The DUF3467 domain-containing protein, a bacterial target, offers a binder a mixed surface. One edge is a strand running from V13 to S18, where backbone groups matter as much as side chains. Beside it, a helix presents the polar Q79, T82 and Q83 among the greasy I80 and L84, and a loop adds P19 and F20. A binder has to cover the nonpolar patches without leaving the polar groups unsatisfied. The 63-residue minibinder here has two helices followed by two strands, and at the outset the model cannot place it on the target with any certainty. Everything below, structures and outcomes alike, is computed from modeled complexes, not measured in a laboratory.

Target sequence: MDSEVQNIYTDGVSIGVSPFTVQLAFTMAPPGQGGTMAPVPVVNVRMSLEHAKVLAMLLKRQLKAFEDAMGTPIQLHPQIYTQLGISRQEEW

Starting binder sequence: QELSEEEERNPEVVEPFRRFQREQVERQAKIEEELGGDPNPALRLEVYVDKNGTLWAEYRFRQ

Here is the predicted structure of the unmutated complex.
Amino acid sequence: MDSEVQNIYTDGVSIGVSPFTVQLAFTMAPPGQGGTMAPVPVVNVRMSLEHAKVLAMLLKRQLKAFEDAMGTPIQLHPQIYTQLGISRQEEW
Amino acid sequence: QELSEEEERNPEVVEPFRRFQREQVERQAKIEEELGGDPNPALRLEVYVDKNGTLWAEYRFRQ
């Protein structure tokens, strides 16, 4: 069964919200290039609003538990907090 | 842009969603103004509504 599931790596995502669905458009940065080149599309995933909400809660729960277990927060560039409009105290 | 058939049947969903769209676009625009002339941030977040009425939040990390 494992050979039937693709393992896909991405380092970017666009999140689209409509009244009934969420779309996750996963991308990759172009290899080895600096500057403003566009991300490369990899896969689009669509799901219900309800499933998207559960996914977000599970991601938050698992990553917070990981940070607690490792004793060190996942390091992010400070501009990420500014661009998202959140404080470090609000990240979880 | 035309609403979907389901959206047209549920006006109580459409109006709050349209307000949500405008608020998210406006929120990000204010953040961009406050960032002030950083030409190459570590994360660039773009928030917009496409022709199908989907509100997108797109980001990429600086290389």
């Amino acid at each position: 069964m494992d050979s039937e599931v693709q393992n896909i790596y991405t380092d970017g995502v666009s999140i689209g919200v409509s009244p009934f669905t969420v779309q996750l458009a996963f991308t990759m940065a172009p290899p080895g290039q600096g500057g403003t080149m566009a991300p490369v599309p990899v896969v689009n995933v669509r799901m219900s609003l309800e499933h998207a909400k559960v996914l977000a809660m599970l991601l938050k729960r698992q990553l917070k538990a990981f940070e607690d277990a490792m004793g060190t927060p996942i390091q992010l560039h400070p501009q990420i907090y500014t661009q998202l409009g959140i404080s470090r105290q609000e990240e979880w | 842009q035309e609403l979907s058939e389901e959206e047209e049947r549920n006006p109580e969903v459409v109006e709050p969603f349209r307000r949500f769209q405008r608020e998210q676009v406006e929120r990000q625009a204010k953040i961009e103004e406050e960032l002030g002339g950083d030409p190459n941030p570590a994360l660039r977040l773009e928030v917009y509504v496409d022709k199908n009425g989907t509100l997108w939040a797109e980001y990429r990390f600086r290389q």

## Round 1: helix, loop and both strands

Problem: What happens when four binder positions change together? E32N removes a charge from helix 2, P41Y puts an aromatic ring in the loop, L45A trims a strand 1 side chain, and L55T makes a strand 2 position more polar.

Solution: The combination is predicted to bind worse, so the starting design remains the incumbent. Neither version has a dependable placement, so no contact can explain the result, and the four substitutions cannot be separated.

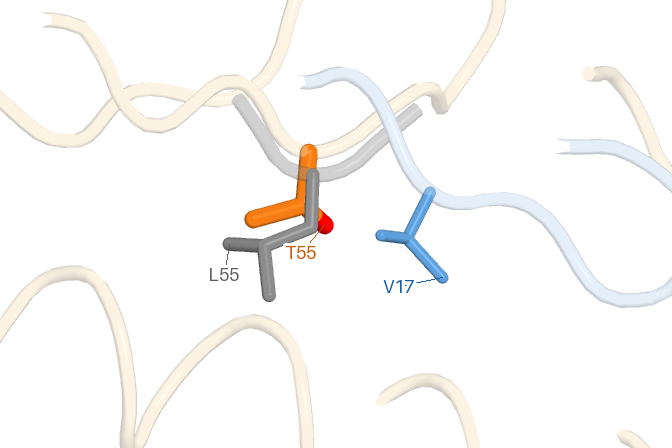
Close-up of L55T near the target's V17, with the old side chain gray, the new one orange and target residues blue. Only one of the repeated predictions is pictured each time, with dashes for its possible hydrogen bonds; a bond that most other predictions lack is treated as absent in the text.

## Round 2: resizing nonpolar side chains

Problem: Can the binder's nonpolar residues be redistributed? F17L and F20L swap rings for smaller chains on helix 2, L43A shortens strand 1, and A57M lengthens strand 2.

Solution: The calculation disfavors this set, and the incumbent stays. All four residues are still nonpolar, so size and shape are what change. Without a trustworthy pose, the model cannot say which of them matters.

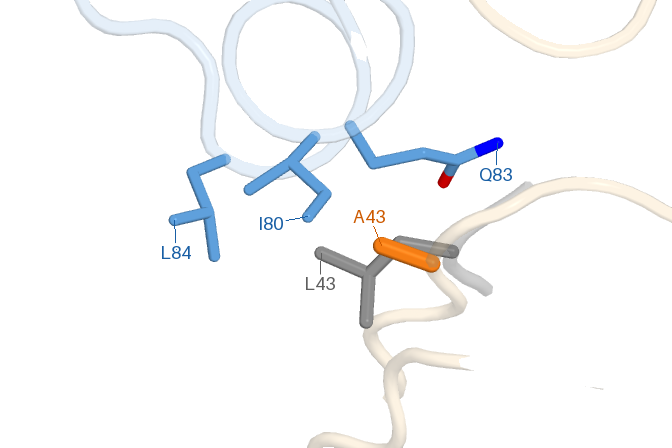
Close-up of L43A, with the target's I80, Q83 and L84 drawn.

## Round 3: two changes on strand 2

Problem: Does strand 2 gain from more nonpolar character? L55I keeps a greasy side chain but changes its shape, while E58L replaces a negative charge with a nonpolar chain.

Solution: This pair is predicted to bind worse, and the incumbent is retained. E58L is the more drastic chemical change, but the two arrive together and no reliable contacts are available to divide the blame.

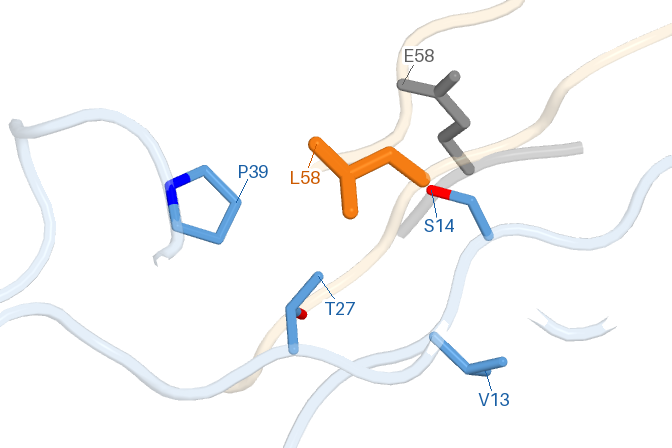
Close-up of E58L, with the target's V13, S14, T27 and P39 drawn.

## Round 4: position 45 alone

Problem: How much depends on the size of the side chain at position 45? L45A, one of the substitutions from round 1, now stands alone on strand 1.

Solution: The prediction is essentially unchanged, and the incumbent keeps L45. Alanine is smaller but still nonpolar. With the binder's placement unsettled, this says little about what position 45 does at the interface.

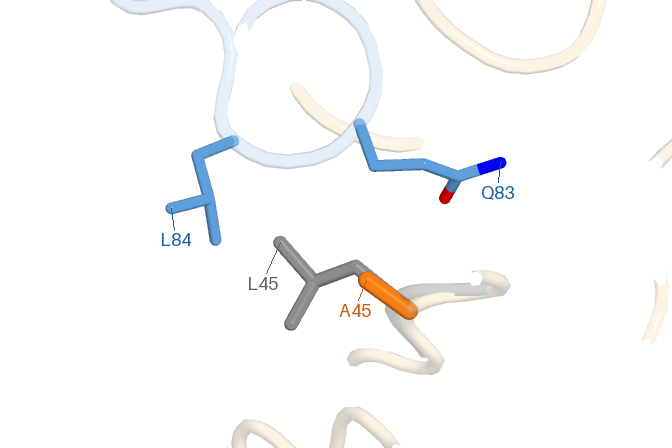
Close-up of L45A, with the target's Q83 and L84 drawn.

## Round 5: a larger residue before strand 1

Problem: Would a bulkier side chain help in the loop leading into strand 1? A42V adds a little nonpolar surface there.

Solution: The calculation sees no real difference, so A42 stays in the incumbent. The substitution is modest, and there is still no settled interface against which to judge the extra bulk.

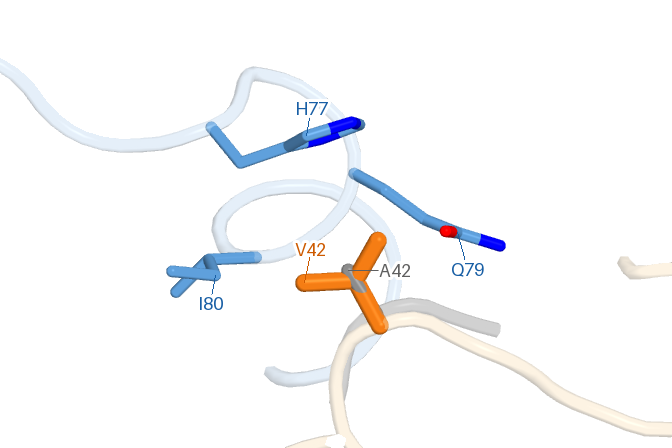
Close-up of A42V, with the target's H77, Q79 and I80 drawn.

## Round 6: one ring and one acid

Problem: Do two milder swaps matter? F20L replaces an aromatic ring on helix 2, and E58D keeps the negative charge on strand 2 but shortens its reach.

Solution: The pair comes out level with the incumbent, which is kept. Both substitutions preserve the broad character of the original residue, though the uncertain pose leaves open whether either side chain touches the target.

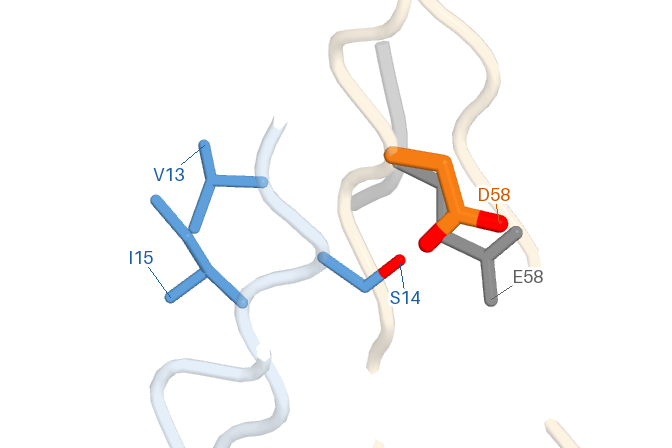
Close-up of E58D, with the target's V13, S14 and I15 drawn.

## Round 7: three helix positions and the loop

Problem: What if helix 2 is changed more broadly? R22K keeps a positive charge, R27I removes one, L35A shrinks a nonpolar side chain, and A42L enlarges the loop residue.

Solution: The overall prediction barely moves, and the incumbent stands. Gains and losses could be cancelling, or none of the four may matter in so poorly defined a complex. The model offers no contacts that would decide between these.

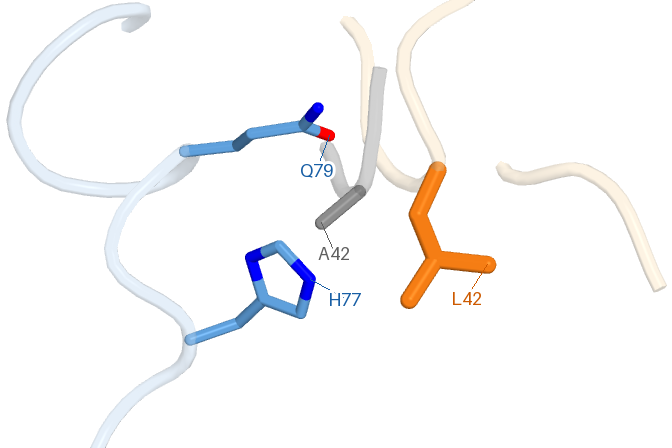
Close-up of A42L, with the target's H77 and Q79 drawn.

## Round 8: tyrosine or leucine on strand 2

Problem: Is an aromatic residue with a hydroxyl the best choice at position 59? Y59L replaces it with a smaller, wholly nonpolar side chain.

Solution: Y59L is predicted to bind better and becomes the new incumbent. The binder now has a usable placement, in which L59 makes slight contact with the target's V13. Shedding the polar hydroxyl may suit this nonpolar neighbor, but so light a touch cannot account for the whole improvement.

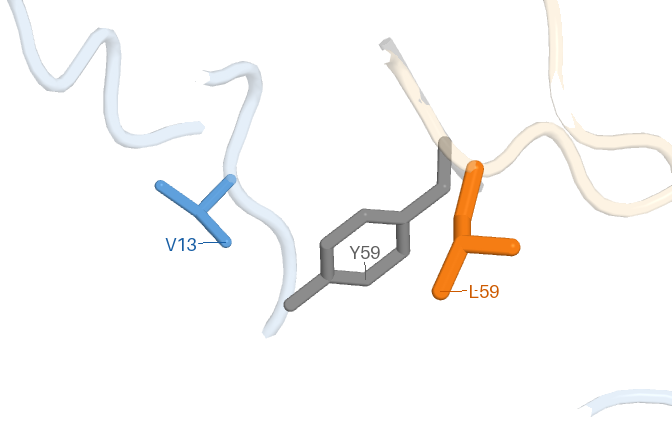
Close-up of Y59L, with the target's V13 drawn.

## Round 9: an amide on helix 2

Problem: Does position 28 need a polar side chain? Q28I exchanges an amide for a purely nonpolar group.

Solution: Q28I is predicted to bind far worse, so the incumbent keeps its glutamine. There, the Q28 side chain hydrogen-bonds to Q83 of the target, including its backbone. Isoleucine's side chain cannot form hydrogen bonds, which probably explains much of the drop; the confident placement disappears too.

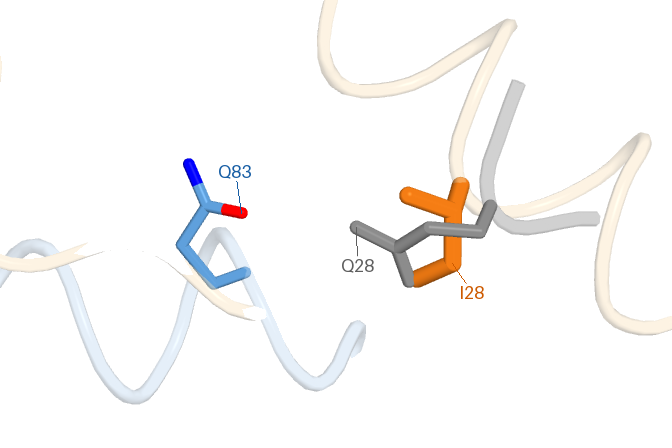
Close-up of Q28I, with the target's Q83 drawn.

## Round 10: neighbors at 42 and 45

Problem: Can bulk be moved along the binder chain? A42V enlarges the loop residue while L45A shrinks the one on strand 1.

Solution: The calculation disfavors the pair, and the incumbent holds. V42 gains contact with H77 and a backbone hydrogen bond to Q79, where A42 only grazed Q79. A45 keeps its backbone hydrogen bond to Q83 but loses L84, and Q28 loses a hydrogen bond to Q83. The smaller nonpolar surface at 45 may contribute, though the two substitutions are not separated.

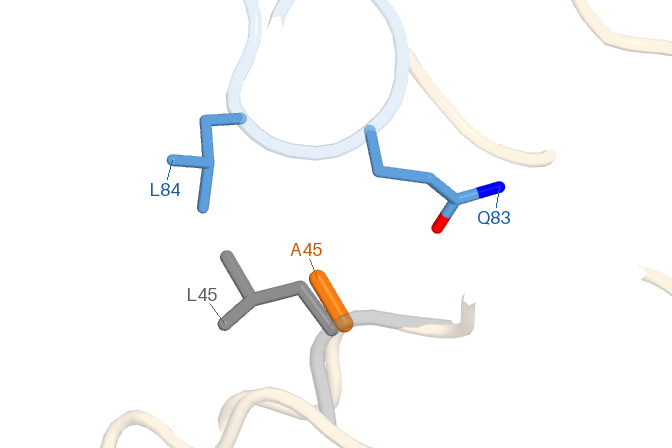
Close-up of L45A, with the target's Q83 and L84 drawn.

## Round 11: four changes across helix and strands

Problem: How much change can the modeled interface absorb? R27E reverses a charge on helix 2, L45I reshapes a strand 1 side chain, A57Y adds a large ring to strand 2, and E58D shortens an acid.

Solution: This set is predicted to bind worse, and the incumbent remains. In it, the R27 side chain hydrogen-bonds to the backbone of L84 and G85, L45 covers Q83 and L84, A57 pairs backbone to backbone with I15, and E58 rests against S14. The variant has no trustworthy pose in which to trace these. Reversing the charge at 27 is a plausible cost, but not an isolated one.

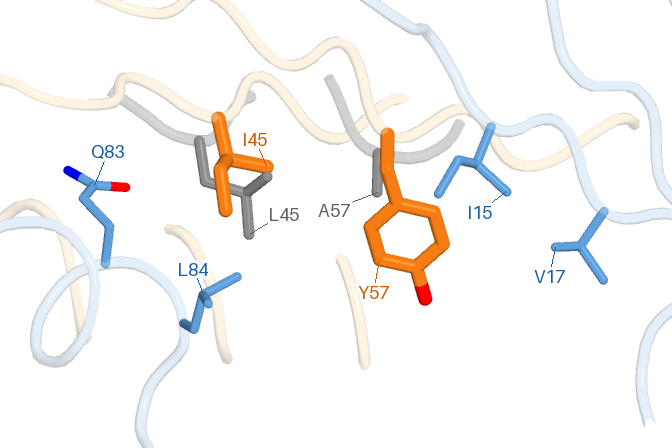
Close-up of A57Y and L45I, with the target's I15, V17, Q83 and L84 drawn.

## Round 12: a polar residue at 45

Problem: Could strand 1 use an amide beside the target's helix? L45N keeps a mid-sized side chain but makes it polar.

Solution: L45N is predicted to bind worse, and L45 stays in the incumbent. N45 still touches Q83 and L84 and keeps the backbone hydrogen bond to Q83. Elsewhere, R44 gains Q83 and L59 gains L84, while L43 loses I80. A polar amide is probably a poorer match for L84 than leucine, even with the contacts kept.

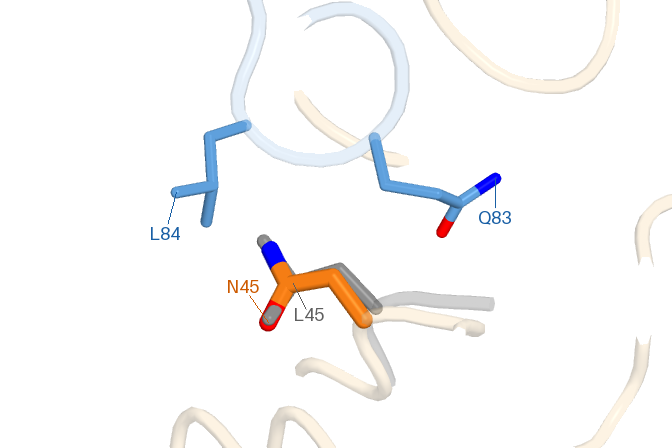
Close-up of L45N, with the target's Q83 and L84 drawn.

## Round 13: lysines and a ring

Problem: Does positive charge suit strand 2 and the chain's end? L55K, E58K and Q63K each bring in a lysine, while A57F adds an aromatic ring.

Solution: The combination is predicted to bind far worse, so the incumbent is unchanged. Its L55 and A57 pair through their backbones with V17 and I15, E58 sits against S14, and Q63 lightly meets P30, G32 and Q33. None of this survives in a confident pose. The large shift in charge may be part of the cause, but the four cannot be told apart.

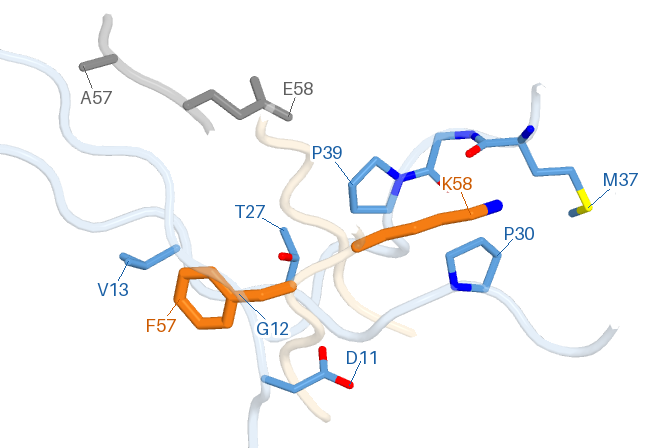
Close-up of A57F and E58K laid onto the earlier design's pose, with the target's D11, G12, V13, T27, P30, M37, A38 and P39 drawn.

## Round 14: longer nonpolar side chains

Problem: Is there room for more nonpolar reach on helix 2? V13I adds a little length, and L35M offers a longer, more flexible chain.

Solution: The prediction is about level, so V13 and L35 stay in the incumbent. I13 rests more firmly on F20 but no longer meets P19, while M35 extends from T82 to Q79 and Q83 as well. The added contacts bring no clear predicted gain, and the model does not show why.

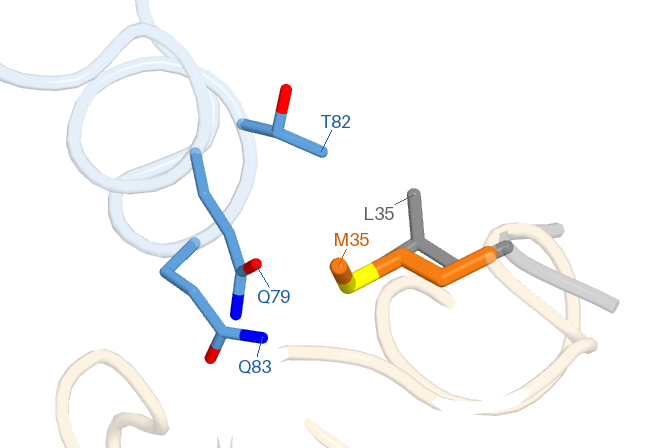
Close-up of L35M, with the target's Q79, T82 and Q83 drawn.

## Round 15: reshaping strand 1

Problem: What if two strand 1 residues change together? L43I alters the shape of one nonpolar side chain, and L45A shortens another.

Solution: The pair is favored by the calculation and becomes the incumbent. I43 adds H77 to its contacts with Q79 and I80, keeping a backbone hydrogen bond to Q79 but not the one to Q83. A45 gives up L84, which L59 now covers, and L35 reaches Q83. Q28 loses a hydrogen bond to Q83. Nonpolar coverage seems to be redistributed, not simply lost, though the credit belongs to the pair.

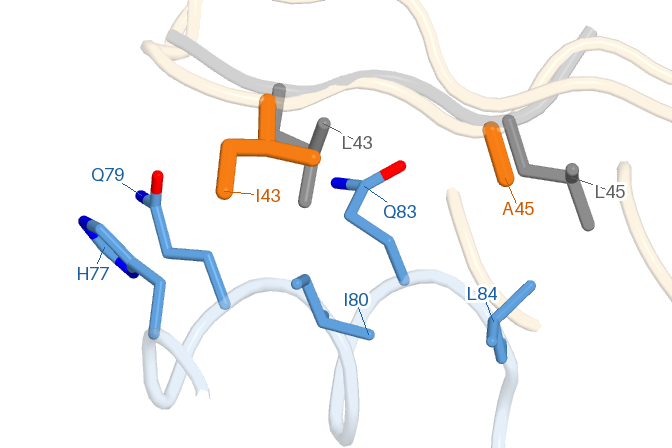
Close-up of L43I and L45A, with the target's H77, Q79, I80, Q83 and L84 drawn.

## Round 16: helix 2 and strand 2 together

Problem: How do four scattered changes combine? I31V trims a nonpolar side chain, L35N makes a position polar, G53F adds a ring, and E58Q removes a charge.

Solution: The set is predicted to bind far worse, and the incumbent survives. Its I31 covers Q83 and G85, L35 covers T82 and Q83, G53 grazes V17, and E58 hydrogen-bonds to S14. The variant loses its reliable placement. Less nonpolar cover from helix 2 may hurt, but no single substitution can be blamed.

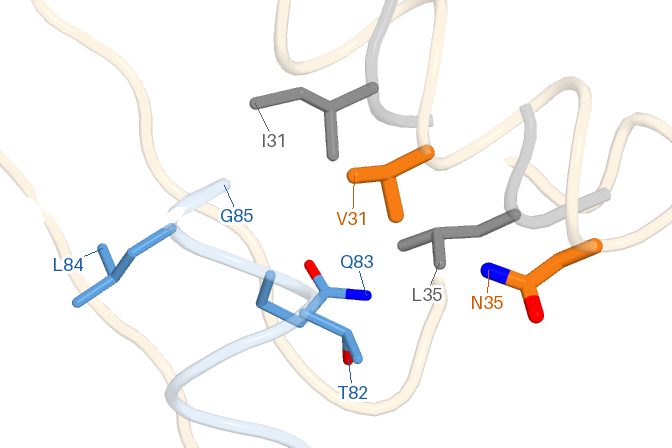
Close-up of I31V and L35N laid onto the earlier design's pose, with the target's T82, Q83, L84 and G85 drawn.

## Round 17: helix 1

Problem: Should position 6 be charged or nonpolar? E6L exchanges an acid for a greasy side chain on helix 1.

Solution: E6L is predicted to bind better and enters the incumbent. E6 has no lasting contact with the target, whereas L6 settles against P19 and F20. Nonpolar surface meeting nonpolar surface is the likely reason.

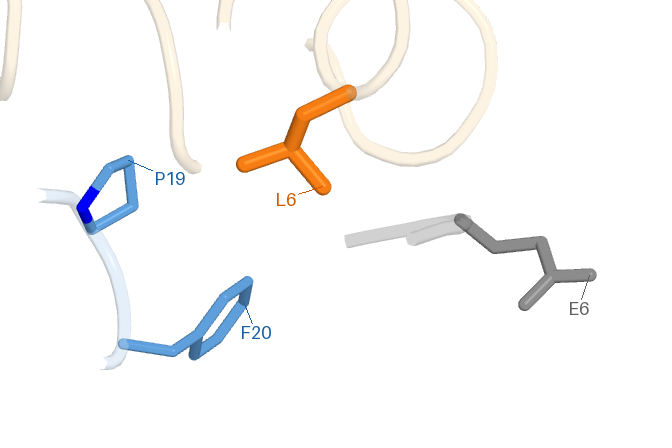
Close-up of E6L, with the old binder laid onto the new pose and the target's P19 and F20 drawn.

## Round 18: four outlying positions

Problem: Do residues around the edges matter? N10H changes a loop, E32H removes a negative charge from helix 2, A42L enlarges the residue before strand 1, and R60S shortens a charged side chain on strand 2.

Solution: Together they are predicted to bind better, and all four carry forward in the incumbent. H32 lightly meets Q83, and L42 brushes H77 as well as Q79. H10 stays clear of the target, while S60 gives up R60's contact with the target's P39. These small shifts don't clearly explain the gain, nor show which substitution supplies it.

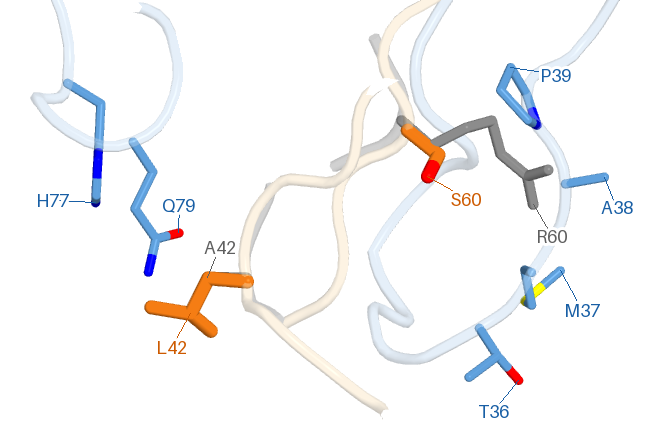
Close-up of A42L and R60S, with the target's T36, M37, A38, P39, H77 and Q79 drawn.

## Round 19: a ring and a branch on helix 2

Problem: Can helix 2 tolerate a more polar ring and a shorter nonpolar chain? F17H and L35V test these together.

Solution: The pair is predicted to bind worse, so the incumbent keeps F17 and L35. H17 still covers V17, S18 and P19, but V35 only skims T82 and Q83. V13 gains P19 and I31 gains G85, without rescuing the prediction. Valine's smaller surface may be one cost; histidine's share is unknown.

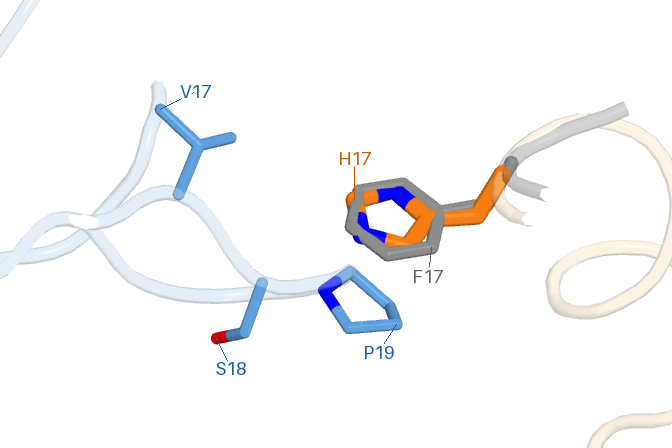
Close-up of F17H, with the target's V17, S18 and P19 drawn.

## The design that emerges

The round 18 incumbent is the overall best, predicted to bind far better than the starting design and placed with confidence by the model.

Final binder sequence: QELSELEERHPEVVEPFRRFQREQVERQAKIHEELGGDPNPLIRAEVYVDKNGTLWAELSFRQ

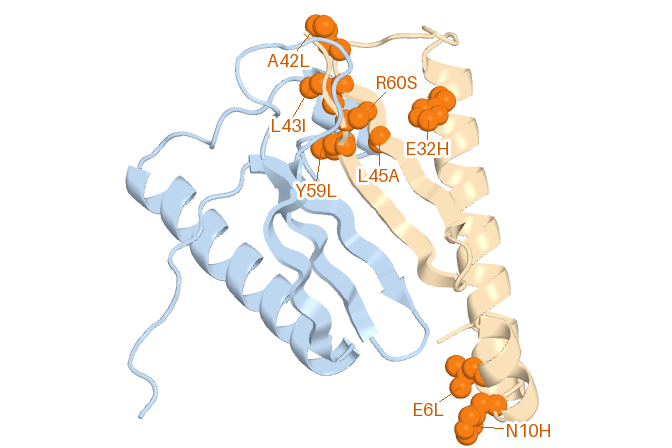
The whole final complex, with the target pale blue, the binder pale orange and side chains that differ from the start shown as orange spheres.

## What this target wants from a binder

The predictions favor nonpolar side chains from the binder's helices over the target's P19 and F20. L6 has the clearest support, since E6L was tested alone; L3, V13 and F17 also contribute contacts in the final model. Farther along helix 2, Q28 needs to keep its amide for Q83, and R27 usefully reaches the backbone of L84 and G85. Leucine at 35 covers T82 and Q83. Methionine looked neutral there alongside V13I, while asparagine and valine appeared only in disfavored combinations.

On strand 1, I43 and A45 work as a pair. Alanine at 45 is not a gain in every setting, but asparagine, tested alone, is disfavored. On strand 2, the backbones of L55 and A57 pair with V17 and I15, W56 spreads over S14 to G16, Q23 and A25, and E58 hydrogen-bonds to S14. Leucine at 59 is favored over tyrosine and finally covers I80 and L84.

What to avoid, on these predictions, is a nonpolar residue at 28 or a polar one at 45. Heavy simultaneous changes to strand 2 also fared poorly, although which substitutions did the damage remains open.